The target is a TlpA family protein disulfide reductase from Parabacteroides, and the sequence used here may represent one domain of it. Its binding site is a broad surface of helices, strands and loops, where aromatic and aliphatic side chains lie among polar ones.

The target sequence is: MNIAEIPAEELFNAITTPYRGKVVFIDFWATWCGPCKAAMKQSEPVKKDFVGKDVVFLYLAGENSPKGTWEQMIPDIKGEHYRMTDAQWTYICNKFGVQGVPSYMVIAKDGTPKHFQVGFMAHPIFHGGGTSFTFLEYLSLL

The starting design, a minibinder of 86 residues, is: SEVERRIRELMREMKRELREYEEMGFLKIKPTPKSDSPDDFYLVFNPPEDLDDPDFQRMMRVFERYRRELQNLIFELAREDLERSQ

Predicted starting complex, target first:
Amino acid sequence: MNIAEIPAEELFNAITTPYRGKVVFIDFWATWCGPCKAAMKQSEPVKKDFVGKDVVFLYLAGENSPKGTWEQMIPDIKGEHYRMTDAQWTYICNKFGVQGVPSYMVIAKDGTPKHFQVGFMAHPIFHGGGTSFTFLEYLSLL
Amino acid sequence: SEVERRIRELMREMKRELREYEEMGFLKIKPTPKSDSPDDFYLVFNPPEDLDDPDFQRMMRVFERYRRELQNLIFELAREDLERSQ
């Protein structure tokens, strides 16, 4: 689905409605986020338990993840991928109280958000990006 | 649910263990807006100029341990929803 022209306030419904009848596991991430990448590595063996189950893994990134880097990374991350515009990212994050990455949501089969976990690193738009993102990437090696 | 309760307990433990590092100036612990739980928070990291500072390195290991545990519980949350057949 090409999402670039979808109004920000309509995007969440547009990307979740096709998965009605399934649990949607949503992962808010960024290409520069070390803890996000560590969590994805941790999750790969666990995702095998969900093969054939009514669950979808939905990965949401924004424009501060460079498109080329994002395109290179997503083939290795099984699931549905969307790279949102800044307007779409900001609206959805404000709607759900997402303050940073990684953040997670679990959407029930009827489309209702049931559980929400707010992330551990501030979104760059709110706190300035700079060298702190490179630093957190380094710490994923601990 | 019981998994949700365990997540909130783990978040409280994480906040307690990170407070000493907030006092050292390595991060800020902020309440999550629009959360239905007072135990929800997010972190704003403030790394020192010397990234090899042993207190800072210890903090990051504490953070990573809790991040791993939280990830496990979030997957258990997804399993709960599948079992209910909603």

All structures and binding effects described here are predicted by computation; none is measured in a laboratory. At the start, the binder's second helix supplies most of the interface, running from target F135, past Q42 and Y104, to V23 and F50. Its first helix and second strand meet the target around F120. Each trial makes one replacement in the working design, the best found so far, and is judged against it.

## Trial 1: L77N

The replacement L77N, in the second helix, gives a far poorer predicted binder and is discarded. Leucine rests against target H115, whereas the asparagine variant cannot be placed on the target with confidence. A nonpolar side chain may be needed here, although there are no reliable new contacts to examine.

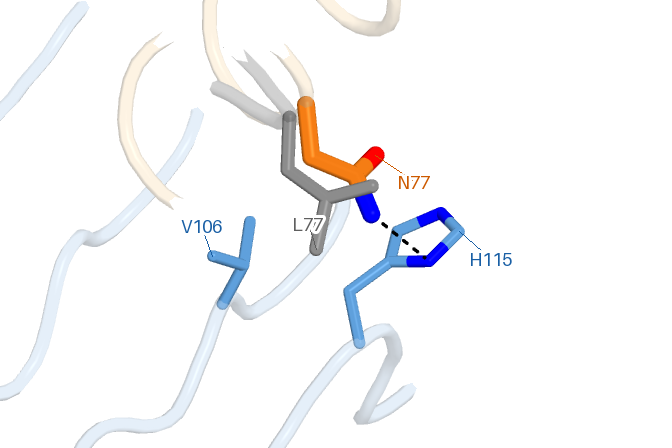
L77N is shown beside target V106 and H115, with the old side chain in gray, the new one in orange and target residues in blue. In every panel, a dashed line is a polar contact in that particular model; the discussion ignores those that don't recur across predictions.

## Trial 2: N72E

N72E, earlier in the same helix, leaves predicted binding about the same and is not kept. Asparagine forms a hydrogen bond with target Q42, which glutamate only grazes. The bond therefore appears to contribute little.

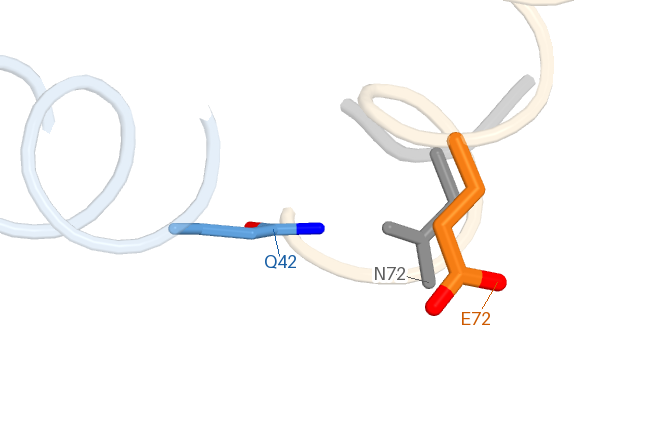
N72E is shown with target Q42.

## Trial 3: D52S

The loop replacement D52S makes no appreciable difference to the modelled interaction, so aspartate stays. It lies just within reach of target Y138, while serine has no consistent partner. Elsewhere, binder V44 gains contact with target A122 and binder L70 leaves target F120, without net benefit.

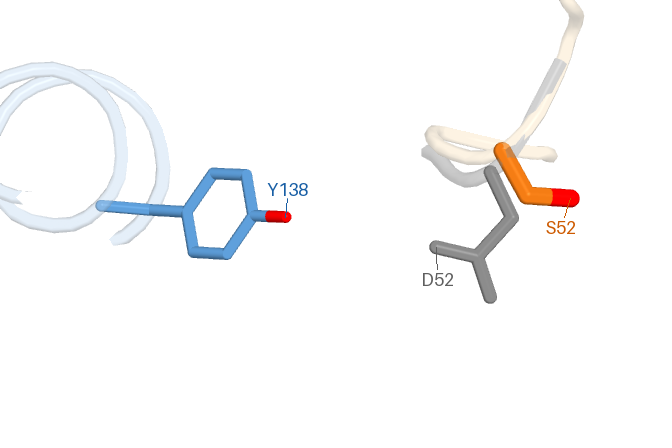
D52S is shown near target Y138.

## Trial 4: L82A

L82A, at the end of the second helix, brings a predicted gain and enters the working design. Leucine lies against target V23, F50, D54 and V55. Alanine gives up this packing, and binder A78 loses target F50, but the backbones of binder A82 and R84 now form hydrogen bonds with target K109. The smaller side chain plausibly lets the helix end settle where its carbonyl groups can reach the lysine.

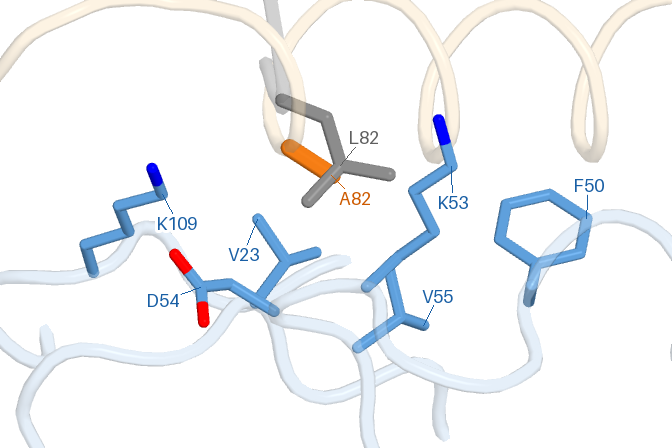
L82A is shown among target V23, F50, K53, D54, V55 and K109.

## Trial 5: L77T

With L77T the modelled interaction becomes much weaker, and leucine is retained. Its contact with target H115 disappears, and threonine finds no lasting substitute. Together with L77N, this suggests that short, polar side chains cannot cover this patch. Threonine's branching close to the backbone may also disfavor the helix.

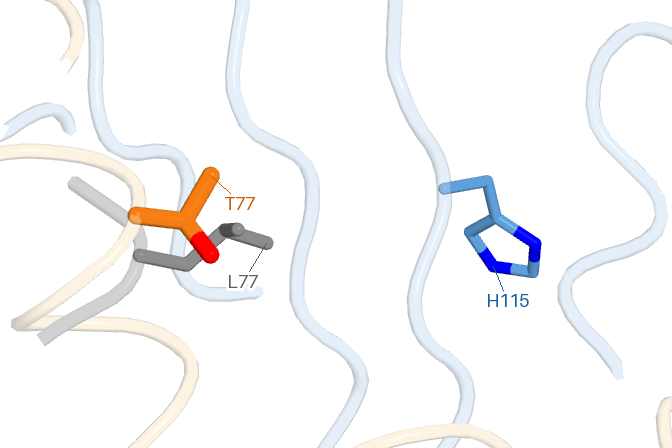
L77T is shown beside target H115.

## Trial 6: M11Q

M11Q, in the first helix, is neutral for predicted binding and is set aside. Although methionine touches target F120 in the starting design, it has no stable target contact in the working design. Glutamine only brushes target Q117, and added packing between binder K34 and target N94 brings no evident advantage.

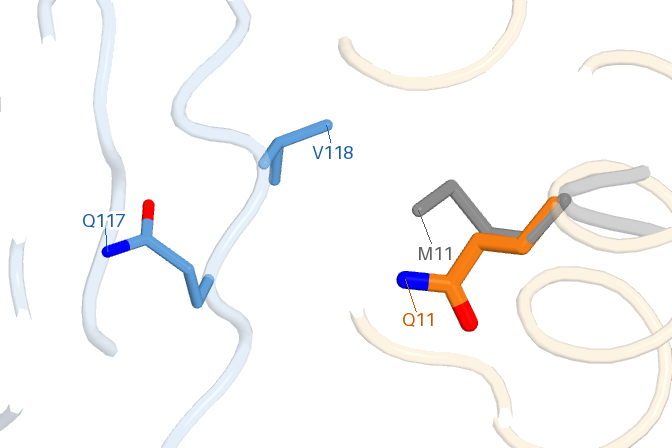
M11Q is shown with target Q117 and V118.

## Trial 7: D81A

D81A yields a better predicted binder and is carried forward with L82A. Aspartate, near the end of the second helix, forms a salt bridge with target K114; alanine instead sits against V23 on a target strand. An exposed salt bridge often gains little over the hydration of its separate charges, so a small, helix-favoring group against valine may be worth more.

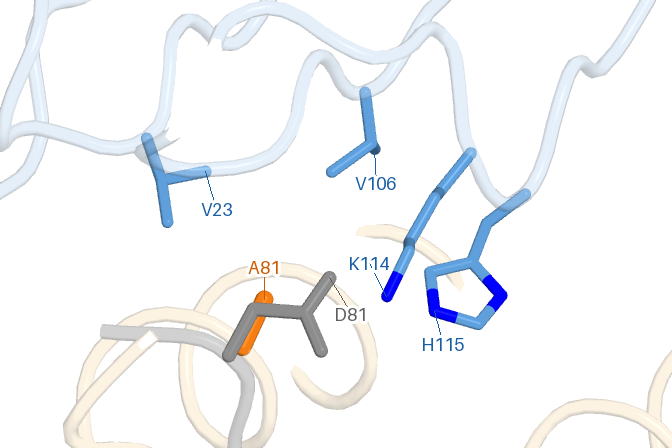
D81A is shown among target V23, V106, K114 and H115.

## Trial 8: L77F

Predicted binding holds level with L77F, which is not adopted. In the working design leucine now contacts target V106, and phenylalanine keeps that contact while reaching K114 and F116. Meanwhile, binder Q71 loses its packing and hydrogen bond with target Y104 and bonds to the backbone of target A39. A large nonpolar group seems acceptable at position 77, though losses elsewhere may offset its wider reach.

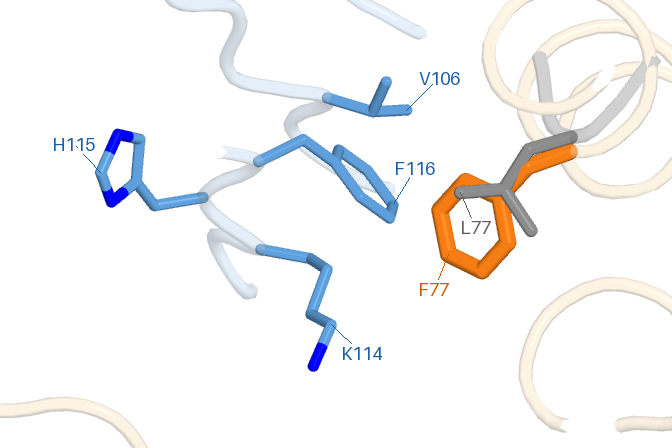
L77F is shown with target V106, K114, H115 and F116.

## Trial 9: N72R

N72R produces neither a predicted gain nor a loss, and the working design stands. The hydrogen bond to target Q42 is lost, and arginine makes no persistent contact. Since either charge is tolerated, this position probably faces mostly toward solvent.

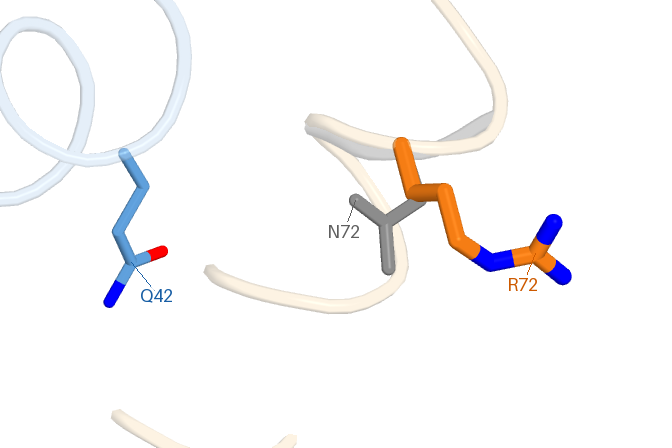
N72R is shown near target Q42.

## Trial 10: Q71L

The modelled interaction gets stronger with Q71L, which joins the working design. Glutamine, midway along the second helix, lies against target A39, Q42 and Y104 and forms a hydrogen bond with the tyrosine. Leucine keeps the same neighbors without that bond. It probably suits the alanine methyl group and tyrosine ring while avoiding the cost of stripping water from an amide. The predicted gain comes even though binder P33 loses contact with target G97, and binder F75 with target F50.

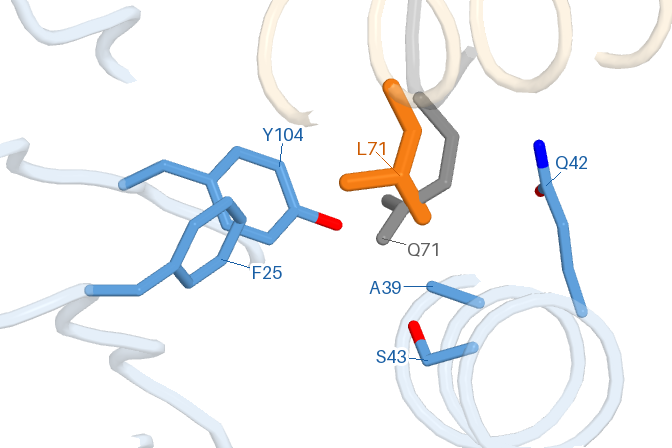
Q71L is shown among target F25, A39, Q42, S43 and Y104.

## Trial 11: N72S

N72S gives a comparable predicted binder and is not retained. Serine preserves the hydrogen bond to target Q42, while binder F45 and F75 pick up target M121 and F50, respectively. Variants with and without this bond fare alike, reinforcing the inference that it is dispensable.

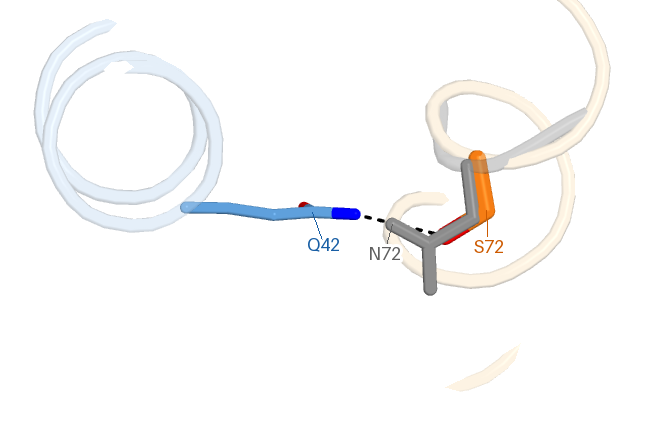
N72S is shown beside target Q42.

## Trial 12: L77M

After L77M, the modelled interaction is essentially unchanged, so leucine remains. Contact at this position shifts from target H115 to V106, and binder F56 loses target Y138. Methionine, like phenylalanine, is sizeable and nonpolar, which may explain why both are tolerated where asparagine and threonine are not.

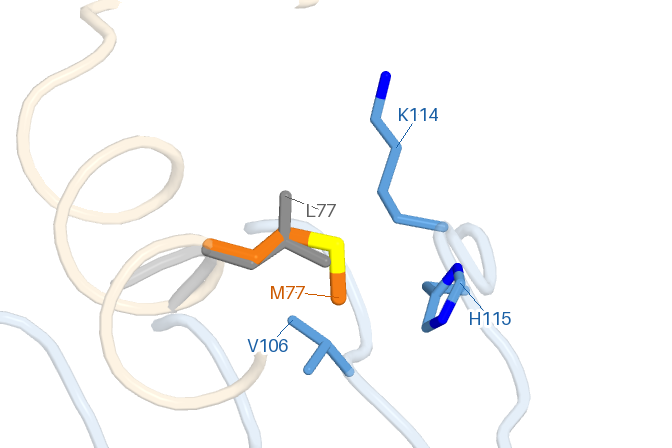
L77M is shown with target V106, K114 and H115.

## Trial 13: A82N

A82N has no clear effect on predicted binding, and alanine is kept. Asparagine maintains the backbone hydrogen bond to target K109 and adds contact with V55, but binder R84 loses its own bond to that lysine. Position 82 thus seems to accept a compact polar residue as readily as alanine, consistent with an interaction made through the backbone.

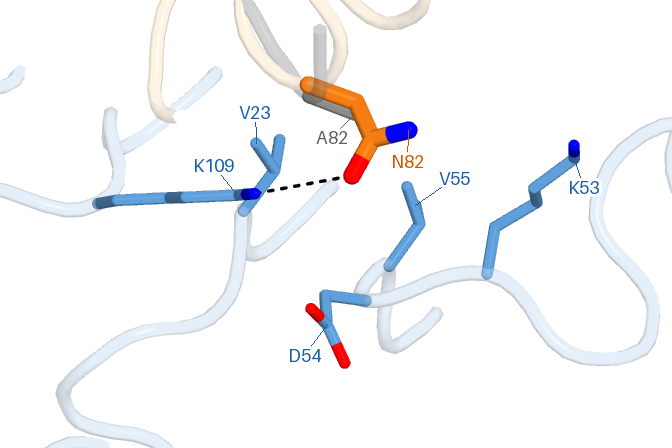
A82N is shown among target V23, K53, D54, V55 and K109.

## Trial 14: E64D

The conservative replacement E64D leaves the predicted strength of binding where it is and is passed over. Glutamate, in the second helix, only skims target A38 and L142, and the shorter aspartate skims A38 alone. There is apparently little here to lose by shortening the side chain.

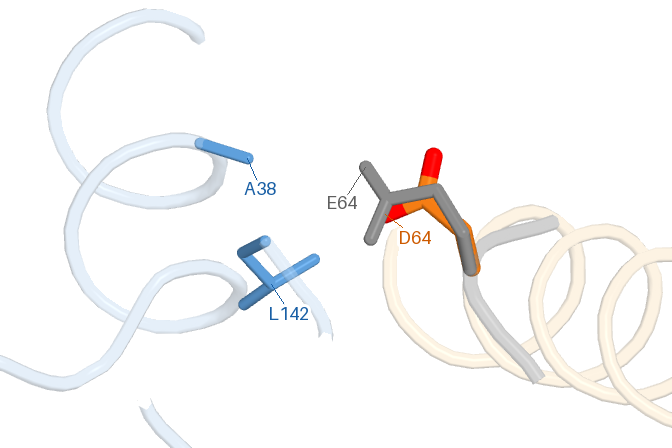
E64D is shown near target A38 and L142.

## Trial 15: F56V

F56V, early in the second helix, matches the working design as a predicted binder and is not taken up. Phenylalanine rests on target Y138, whereas valine has no regular contact. Binder L51 and M60 both gain packing against target F135, which may compensate for the missing ring.

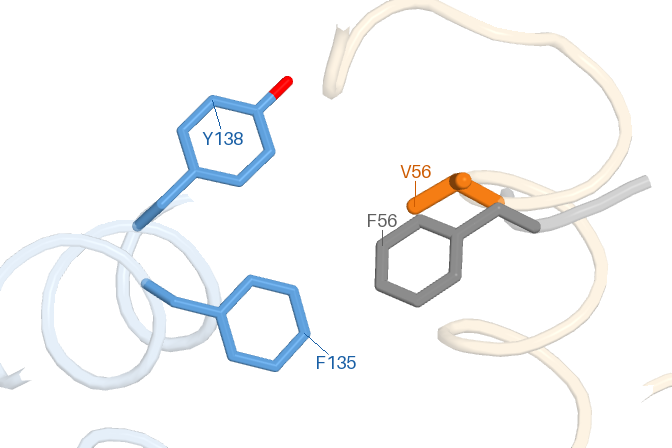
F56V is shown with target F135 and Y138.

## Trial 16: R68N

R68N causes a predicted loss and is rejected. Arginine lies against target Q42 and bonds to it through the backbone. Asparagine also touches and bonds to Q42, so the contacts at this position explain little. The cause may lie with its helical neighbors: binder R67 loses its packing on target A38 and its hydrogen bond to Q42, and binder L71 also parts from Q42.

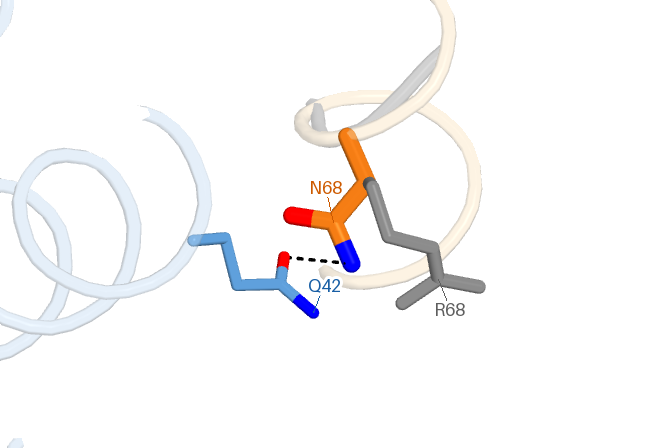
R68N is shown beside target Q42.

## The resulting design and its interface

The best design carries Q71L, D81A and L82A. It is a far better predicted binder than the starting design, and its interface is modelled with confidence.

Its sequence is: SEVERRIRELMREMKRELREYEEMGFLKIKPTPKSDSPDDFYLVFNPPEDLDDPDFQRMMRVFERYRRELLNLIFELAREAAERSQ

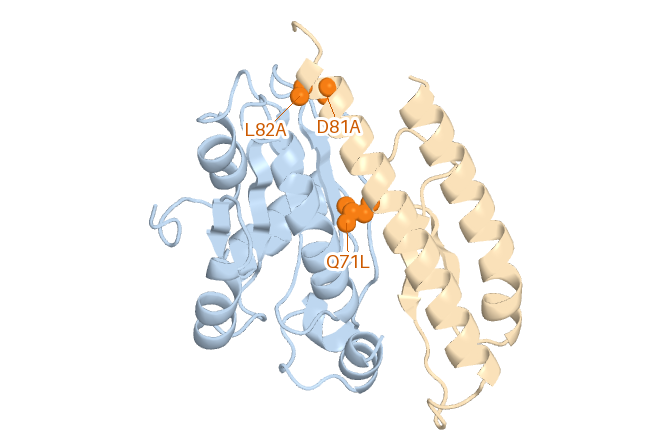
The whole complex is shown with the target in pale blue, the binder in pale orange and the side chains from Q71L, D81A and L82A as orange spheres.

The predictions favor a long helix that presents a largely nonpolar face to this target. Binder F63 meets target P35 and F120, binder L71 meets target A39, Q42 and Y104, and binder I74 and F75 gather around target F25. Alongside, binder L43 forms a backbone hydrogen bond with target M121, and binder F45 lies against target F120 and F135. Of these positions only 71 is varied, and there leucine is preferred to glutamine; the roles of the others are inferred from contacts alone.

Position 77, beside target H115 and V106, is the most sensitive of those tried and favors a sizeable hydrophobic residue such as leucine, methionine or phenylalanine. Toward the helix end, the predictions favor alanine at 81, against target V23, and alanine or asparagine at 82, whose backbone reaches target K109. Arginine is preferred at 68, perhaps because it helps its neighbors stay against target Q42. Positions 11, 52, 56, 64 and 72 tolerate the replacements tried. For stronger predicted binding, the choices to avoid are short polar residues at 77, asparagine at 68, leucine at 82, and keeping glutamine at 71 or aspartate at 81 merely for the hydrogen bond or salt bridge it makes.